The target was the cysteine metabolism repressor.

Target sequence: MKISTKGRYALRLMIDVAVHGGEEFVSLKDVAARQGISMKYLEQIAGLLGKAGFLRSGRGALGGYRLTKAPEEYTLGSILRLTEGNLAPVACLETEENACERCGVCPTLDFWTGLYAAVNEYVDRFTLADLVREELEKQGRASDPPQTEWQNAGLI

Starting binder sequence: GDEYELKSVDELLDELLEFMDEYDDKISEAIEAELFALFIQFEKAVDDGDEAAARALQRQIFTMMDEIKNQ

All structures were computed, and every statement about binding is a prediction drawn from a modelled interface, not a measurement.

## Mutant 1: D14Q

D14Q, in the binder's first helix, was predicted to match the starting design. The mutation replaced a negative charge with a neutral amide, but neither sequence could be placed on the target with confidence, so there were no reliable contacts to compare. The starting design remained the incumbent.

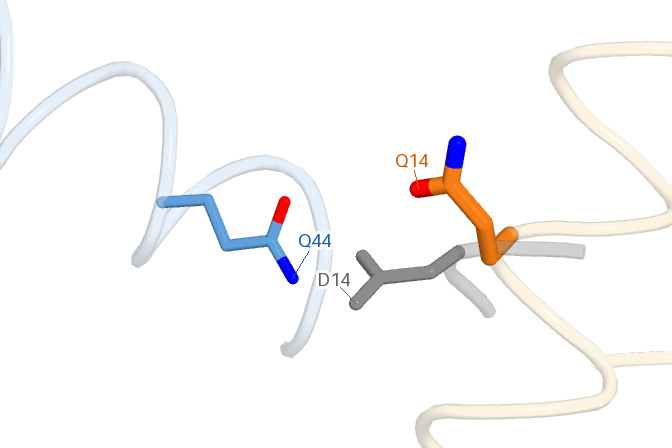
D14Q is shown near target Q44, with the old side chain in gray, the new one in orange and target residues in blue. Here and below, any dashes link polar atoms that lie close in one sampled model; the description keeps to bonds found in a majority of the models.

## Mutant 2: L13A

For L13A, also in helix 1, predicted affinity was lower than the incumbent's. Alanine removed most of a hydrophobic side chain. With the binding geometry uncertain both before and after, the loss could not be traced to any particular contact. The mutation was discarded.

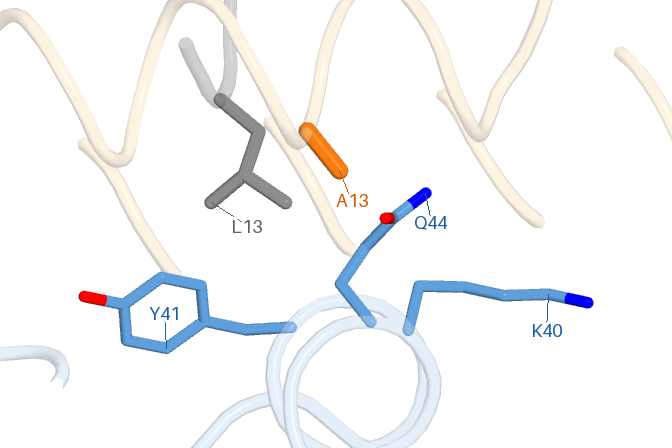
L13A is shown with target K40, Y41 and Q44.

## Mutant 3: L13I

Applied to the same position, L13I was predicted to be detrimental to binding. Isoleucine retains leucine's size and hydrophobicity but branches closer to the backbone and is somewhat less favorable in a helix. Shape may therefore have mattered here, although the models again offered no dependable pose to support that reading. Leucine was retained.

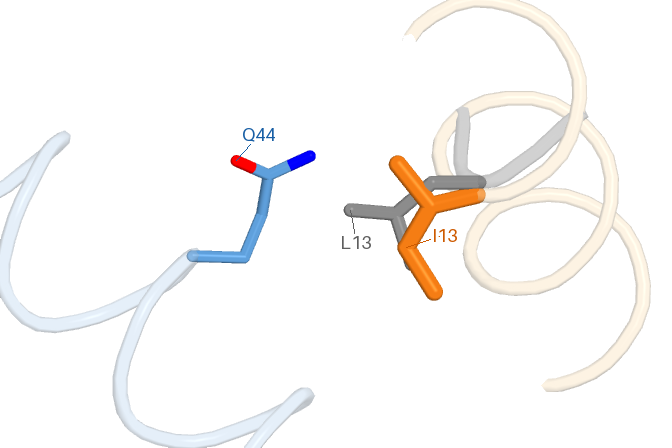
L13I is shown near target Q44, with the old binder superimposed on the new pose.

## Mutant 4: E43L

With E43L, in helix 2, predicted binding went down. The mutation exchanged a charged side chain that can accept hydrogen bonds for a purely hydrophobic one. Neither version adopted a well-defined position on the target, which left the decline unexplained. The incumbent was unchanged.

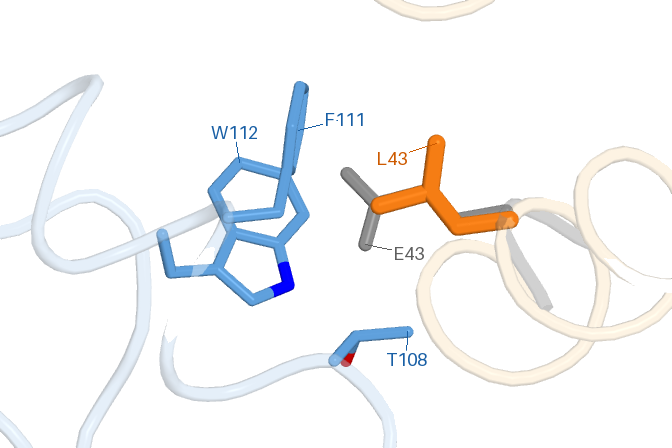
E43L is shown with target T108, F111 and W112, with the old binder superimposed on the new pose.

## Mutant 5: F39Q

F39Q, in helix 2, outperformed the incumbent in the prediction. Whereas the phenylalanine design had no reliable placement, the mutant settled onto the target, with Q39 just grazing target S38. So light a contact seemed unlikely to account for the gain alone. Replacing a bulky ring with a flexible polar side chain may instead have let the helix approach this polar loop residue more easily. The mutant became the incumbent.

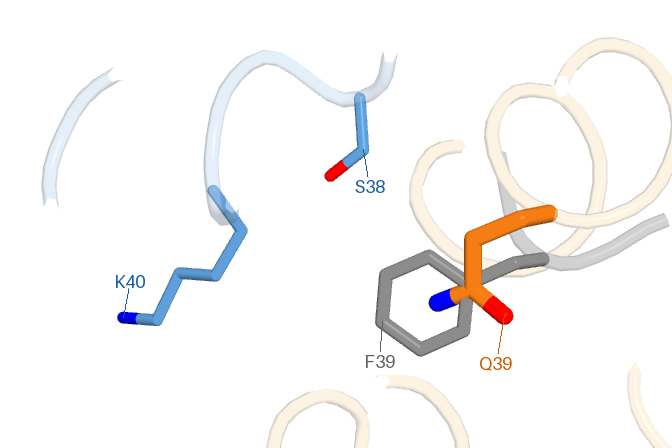
F39Q is shown with target S38 and K40.

## Mutant 6: V9I

The V9I mutant had a computed affinity similar to the incumbent's. This helix 1 residue packed against target K40 as either valine or isoleucine. The hydrocarbon portion of a lysine offers a surface for small hydrophobic side chains, and the extra carbon of isoleucine apparently added little to that contact. Valine stayed.

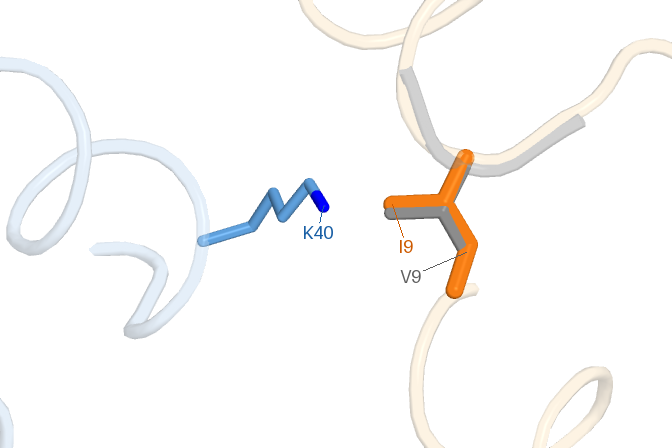
V9I is shown with target K40.

## Mutant 7: F36M

Introduced into helix 2, F36M was predicted to be strongly beneficial for binding. F36 had rested against target Y9, I37 and Y41. M36 kept Y9 and I37 but exchanged Y41 for S38, and binder I40, one helical turn away, gained packing against target G36 and S38.

Methionine is hydrophobic but narrower and more flexible than phenylalanine. It plausibly fitted the same patch while allowing helix 2 to lie more closely along the target's G36–S38 loop, so part of the benefit may have come through its neighbor. F36M was carried forward with F39Q as the new incumbent.

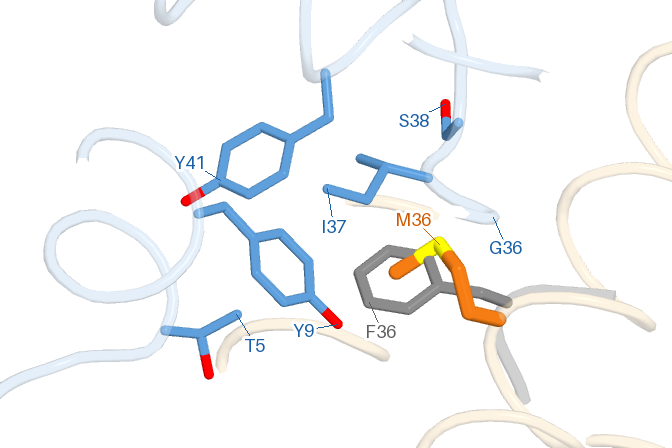
F36M is shown with target T5, Y9, G36, I37, S38 and Y41.

## Mutant 8: D10E

After D10E, predicted binding stayed about where it was. Neither aspartate nor glutamate at this helix 1 position made a persistent contact with the target. Lengthening the side chain while preserving its charge evidently brought no partner within reach, and the mutation was not adopted.

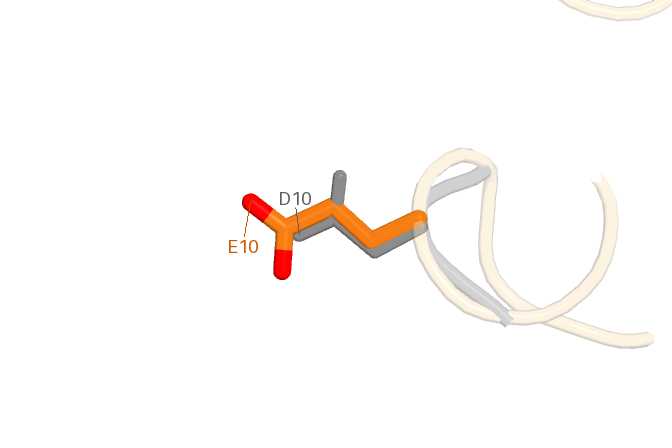
D10E is shown with no target residue close enough to be drawn.

## Mutant 9: L13Y

L13Y was predicted to underperform the incumbent by a wide margin. In the incumbent, binder L13 packed against target K40 and Y41; with tyrosine in its place, the complex no longer had a trustworthy pose. A rigid ring bearing a hydroxyl may have been unable to occupy the space that leucine filled. Together with the earlier alanine and isoleucine results, this suggested a requirement for a particular size and shape. L13 was kept.

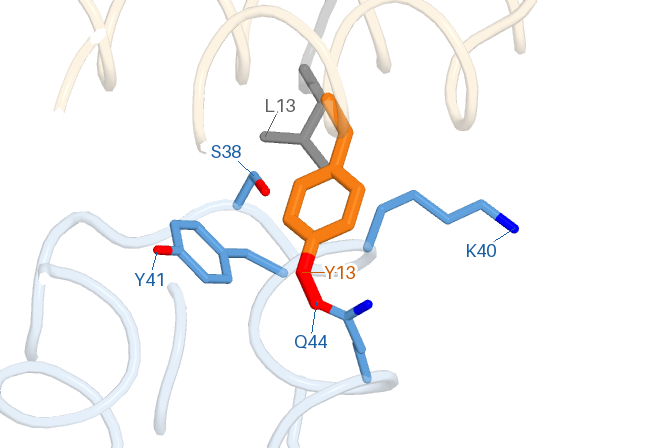
L13Y is shown with target S38, K40, Y41 and Q44.

## Mutant 10: D66N

For D66N, in helix 3, modelled affinity was comparable to the incumbent's. The mutation removed a negative charge with little change in size, and neither residue engaged the target consistently. The result fitted a position outside the interface, and the incumbent stood.

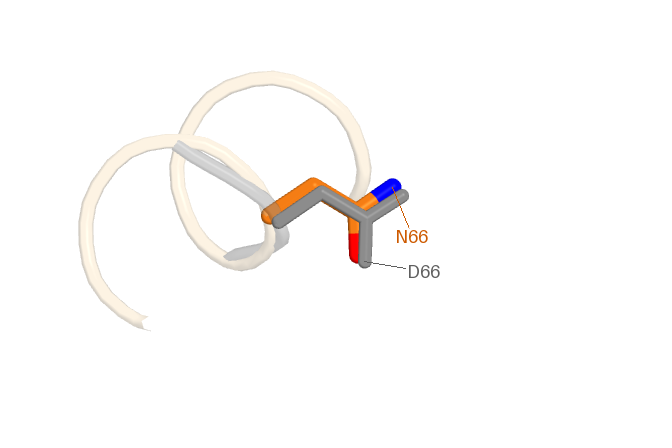
D66N is shown with no target residue near enough to appear.

## Mutant 11: M20L

In helix 1, M20L was predicted to be roughly neutral for binding. M20 packed against target T5, whereas the shorter, branched leucine only brushed T5 and Y9. The looser contact carried no clear cost, suggesting that this position accepted either hydrophobic side chain and depended little on an exact fit. Methionine was retained.

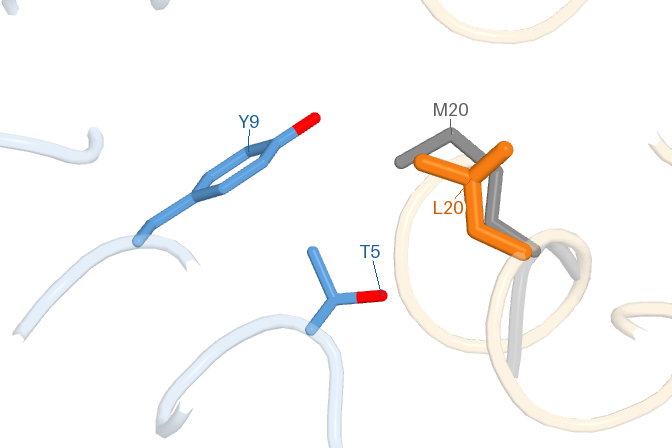
M20L is shown with target T5 and Y9.

## Mutant 12: E43R

With E43R, predicted binding fell sharply. Binder E43 had formed a hydrogen bond with target S38, and the arginine mutant could not be positioned reliably. Arginine cannot accept a hydrogen bond as a carboxylate does, and its positive charge may also have been unwelcome near target K40. Leucine had fared worse here too, in the starting design, consistent with a preference for an acidic acceptor. The mutation was discarded.

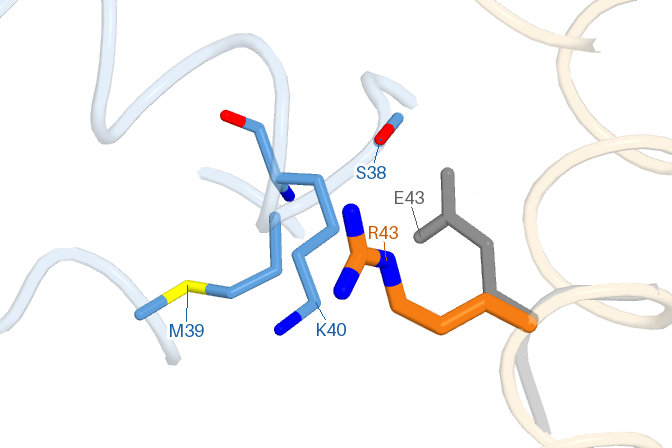
E43R is shown with target S38, M39 and K40, with the mutant superimposed on the earlier design's pose.

## Mutant 13: L13F

L13F fell far short of the incumbent in the prediction. As with tyrosine, leucine's packing against target K40 and Y41 gave way to an uncertain binding geometry. Because phenylalanine has no hydroxyl, the polarity of tyrosine could not be the whole explanation for that earlier loss. The bulk and flat shape of the ring were the more likely shared cause. The incumbent was kept.

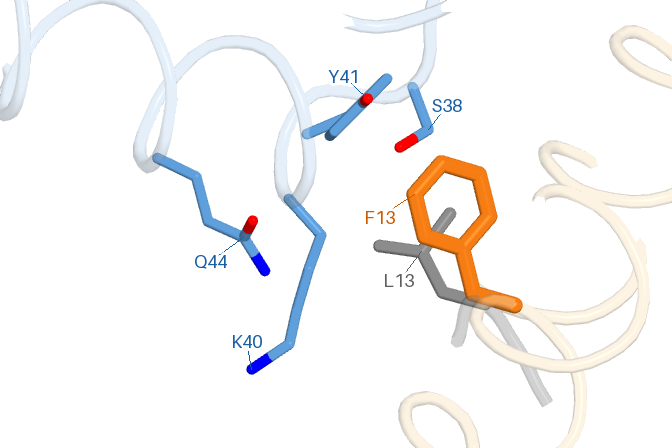
L13F is shown with target S38, K40, Y41 and Q44.

## Mutant 14: E32Y

The E32Y mutant, altered in helix 2, had a much lower predicted affinity than the incumbent. Binder E32 formed a salt bridge with target R8 and both hydrogen-bonded to and packed against target Y9. Y32 still reached R8, through a hydrogen bond and packing, but the charge pairing and the contacts with Y9 were gone. A neutral ring appeared to be a poor substitute for a carboxylate that could serve the arginine and the tyrosine together. Glutamate stayed.

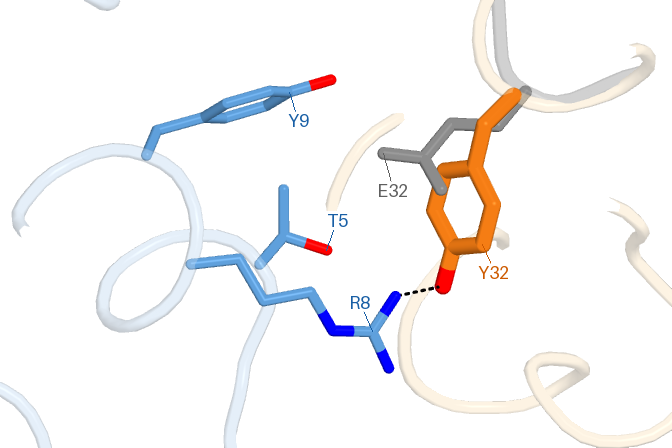
E32Y is shown with target T5, R8 and Y9.

## Mutant 15: D21N

Placed in helix 1, D21N was predicted to be highly detrimental to binding. Binder D21 made a backbone hydrogen bond with target K2, packed against S4, and hydrogen-bonded to both the backbone and the side chain of T5. N21 kept only a faint contact with S4.

Asparagine is nearly the same size as aspartate, but it is uncharged and has a hydrogen-bond donor in place of one accepting oxygen. A carboxylate is well suited to the exposed backbone NH groups at the start of a helix, where target T5 lay, and the amide probably could not sustain that arrangement. The mutation was not adopted.

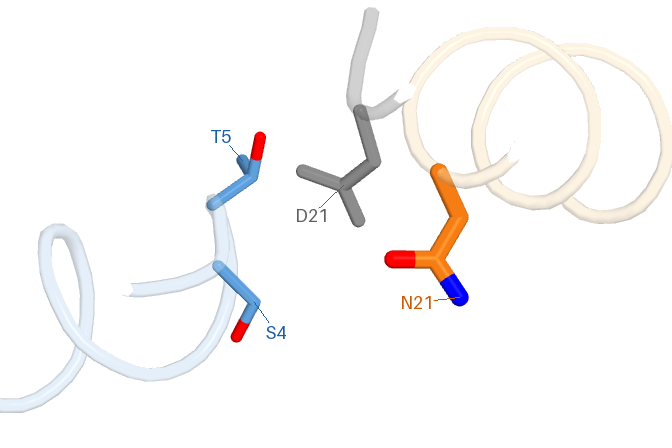
D21N is shown with target S4 and T5.

## Mutant 16: L13A

When L13A was tested again, now alongside F36M and F39Q, predicted binding dropped steeply. A13 made no lasting contact with the target, forfeiting leucine's packing against K40 and Y41, and binder M36 also lost its contact with target S38. That second change suggested that L13 helped seat the binder as a whole, with effects reaching from helix 1 to helix 2. The incumbent was retained.

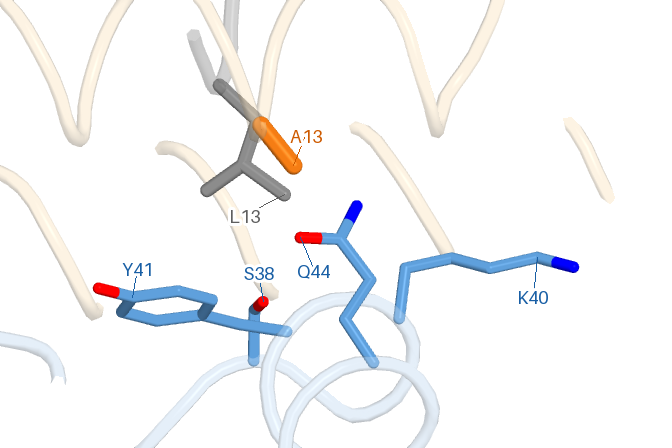
L13A is shown with target S38, K40, Y41 and Q44.

## Final design and target preferences

The best design overall carried F36M and F39Q. It was predicted to bind far better than the starting sequence, and its interface was modelled with confidence.

Final binder sequence: GDEYELKSVDELLDELLEFMDEYDDKISEAIEAELMALQIQFEKAVDDGDEAAARALQRQIFTMMDEIKNQ

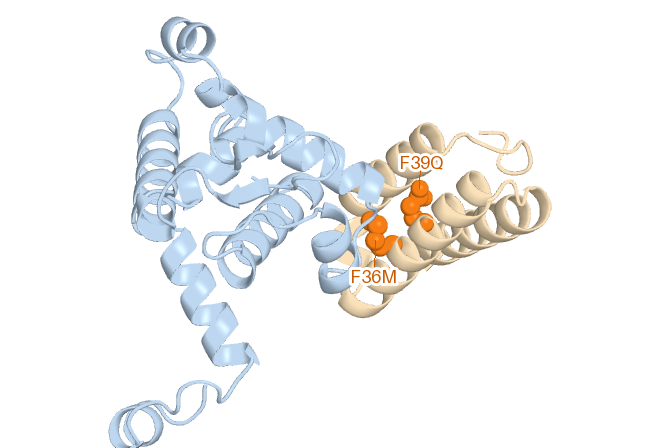
The final complex is shown with the target in pale blue, the binder in pale orange and the side chains that differ from the start as orange spheres.

The predictions favored hydrophobic side chains of moderate size on binder helices 1 and 2. Leucine was preferred at position 13, against target K40 and Y41, over smaller, differently branched and aromatic alternatives. Methionine was preferred to phenylalanine at position 36, against target Y9, I37 and S38, and glutamine to phenylalanine at nearby position 39. Binder L17 packed against target Y41 and binder I40 against the G36–S38 loop, although neither was varied.

Around this packing, the predictions favored acidic residues with specific partners: binder D21 for target K2, S4 and T5, binder E32 for target R8 and Y9, and binder E43 for target S38. Binder D24 added a salt bridge to target K2, but its importance was not tested. Conservative changes were tolerated at binder positions 9 and 20, which touched the target, and at 10 and 66, which had no stable contact with it.

On this evidence, the changes to avoid were aromatic rings at binder positions 13, 32, 36 and 39, shortening or rebranching L13, and removing the carboxylate at 21, 32 or 43, even for a replacement as similar as asparagine at 21.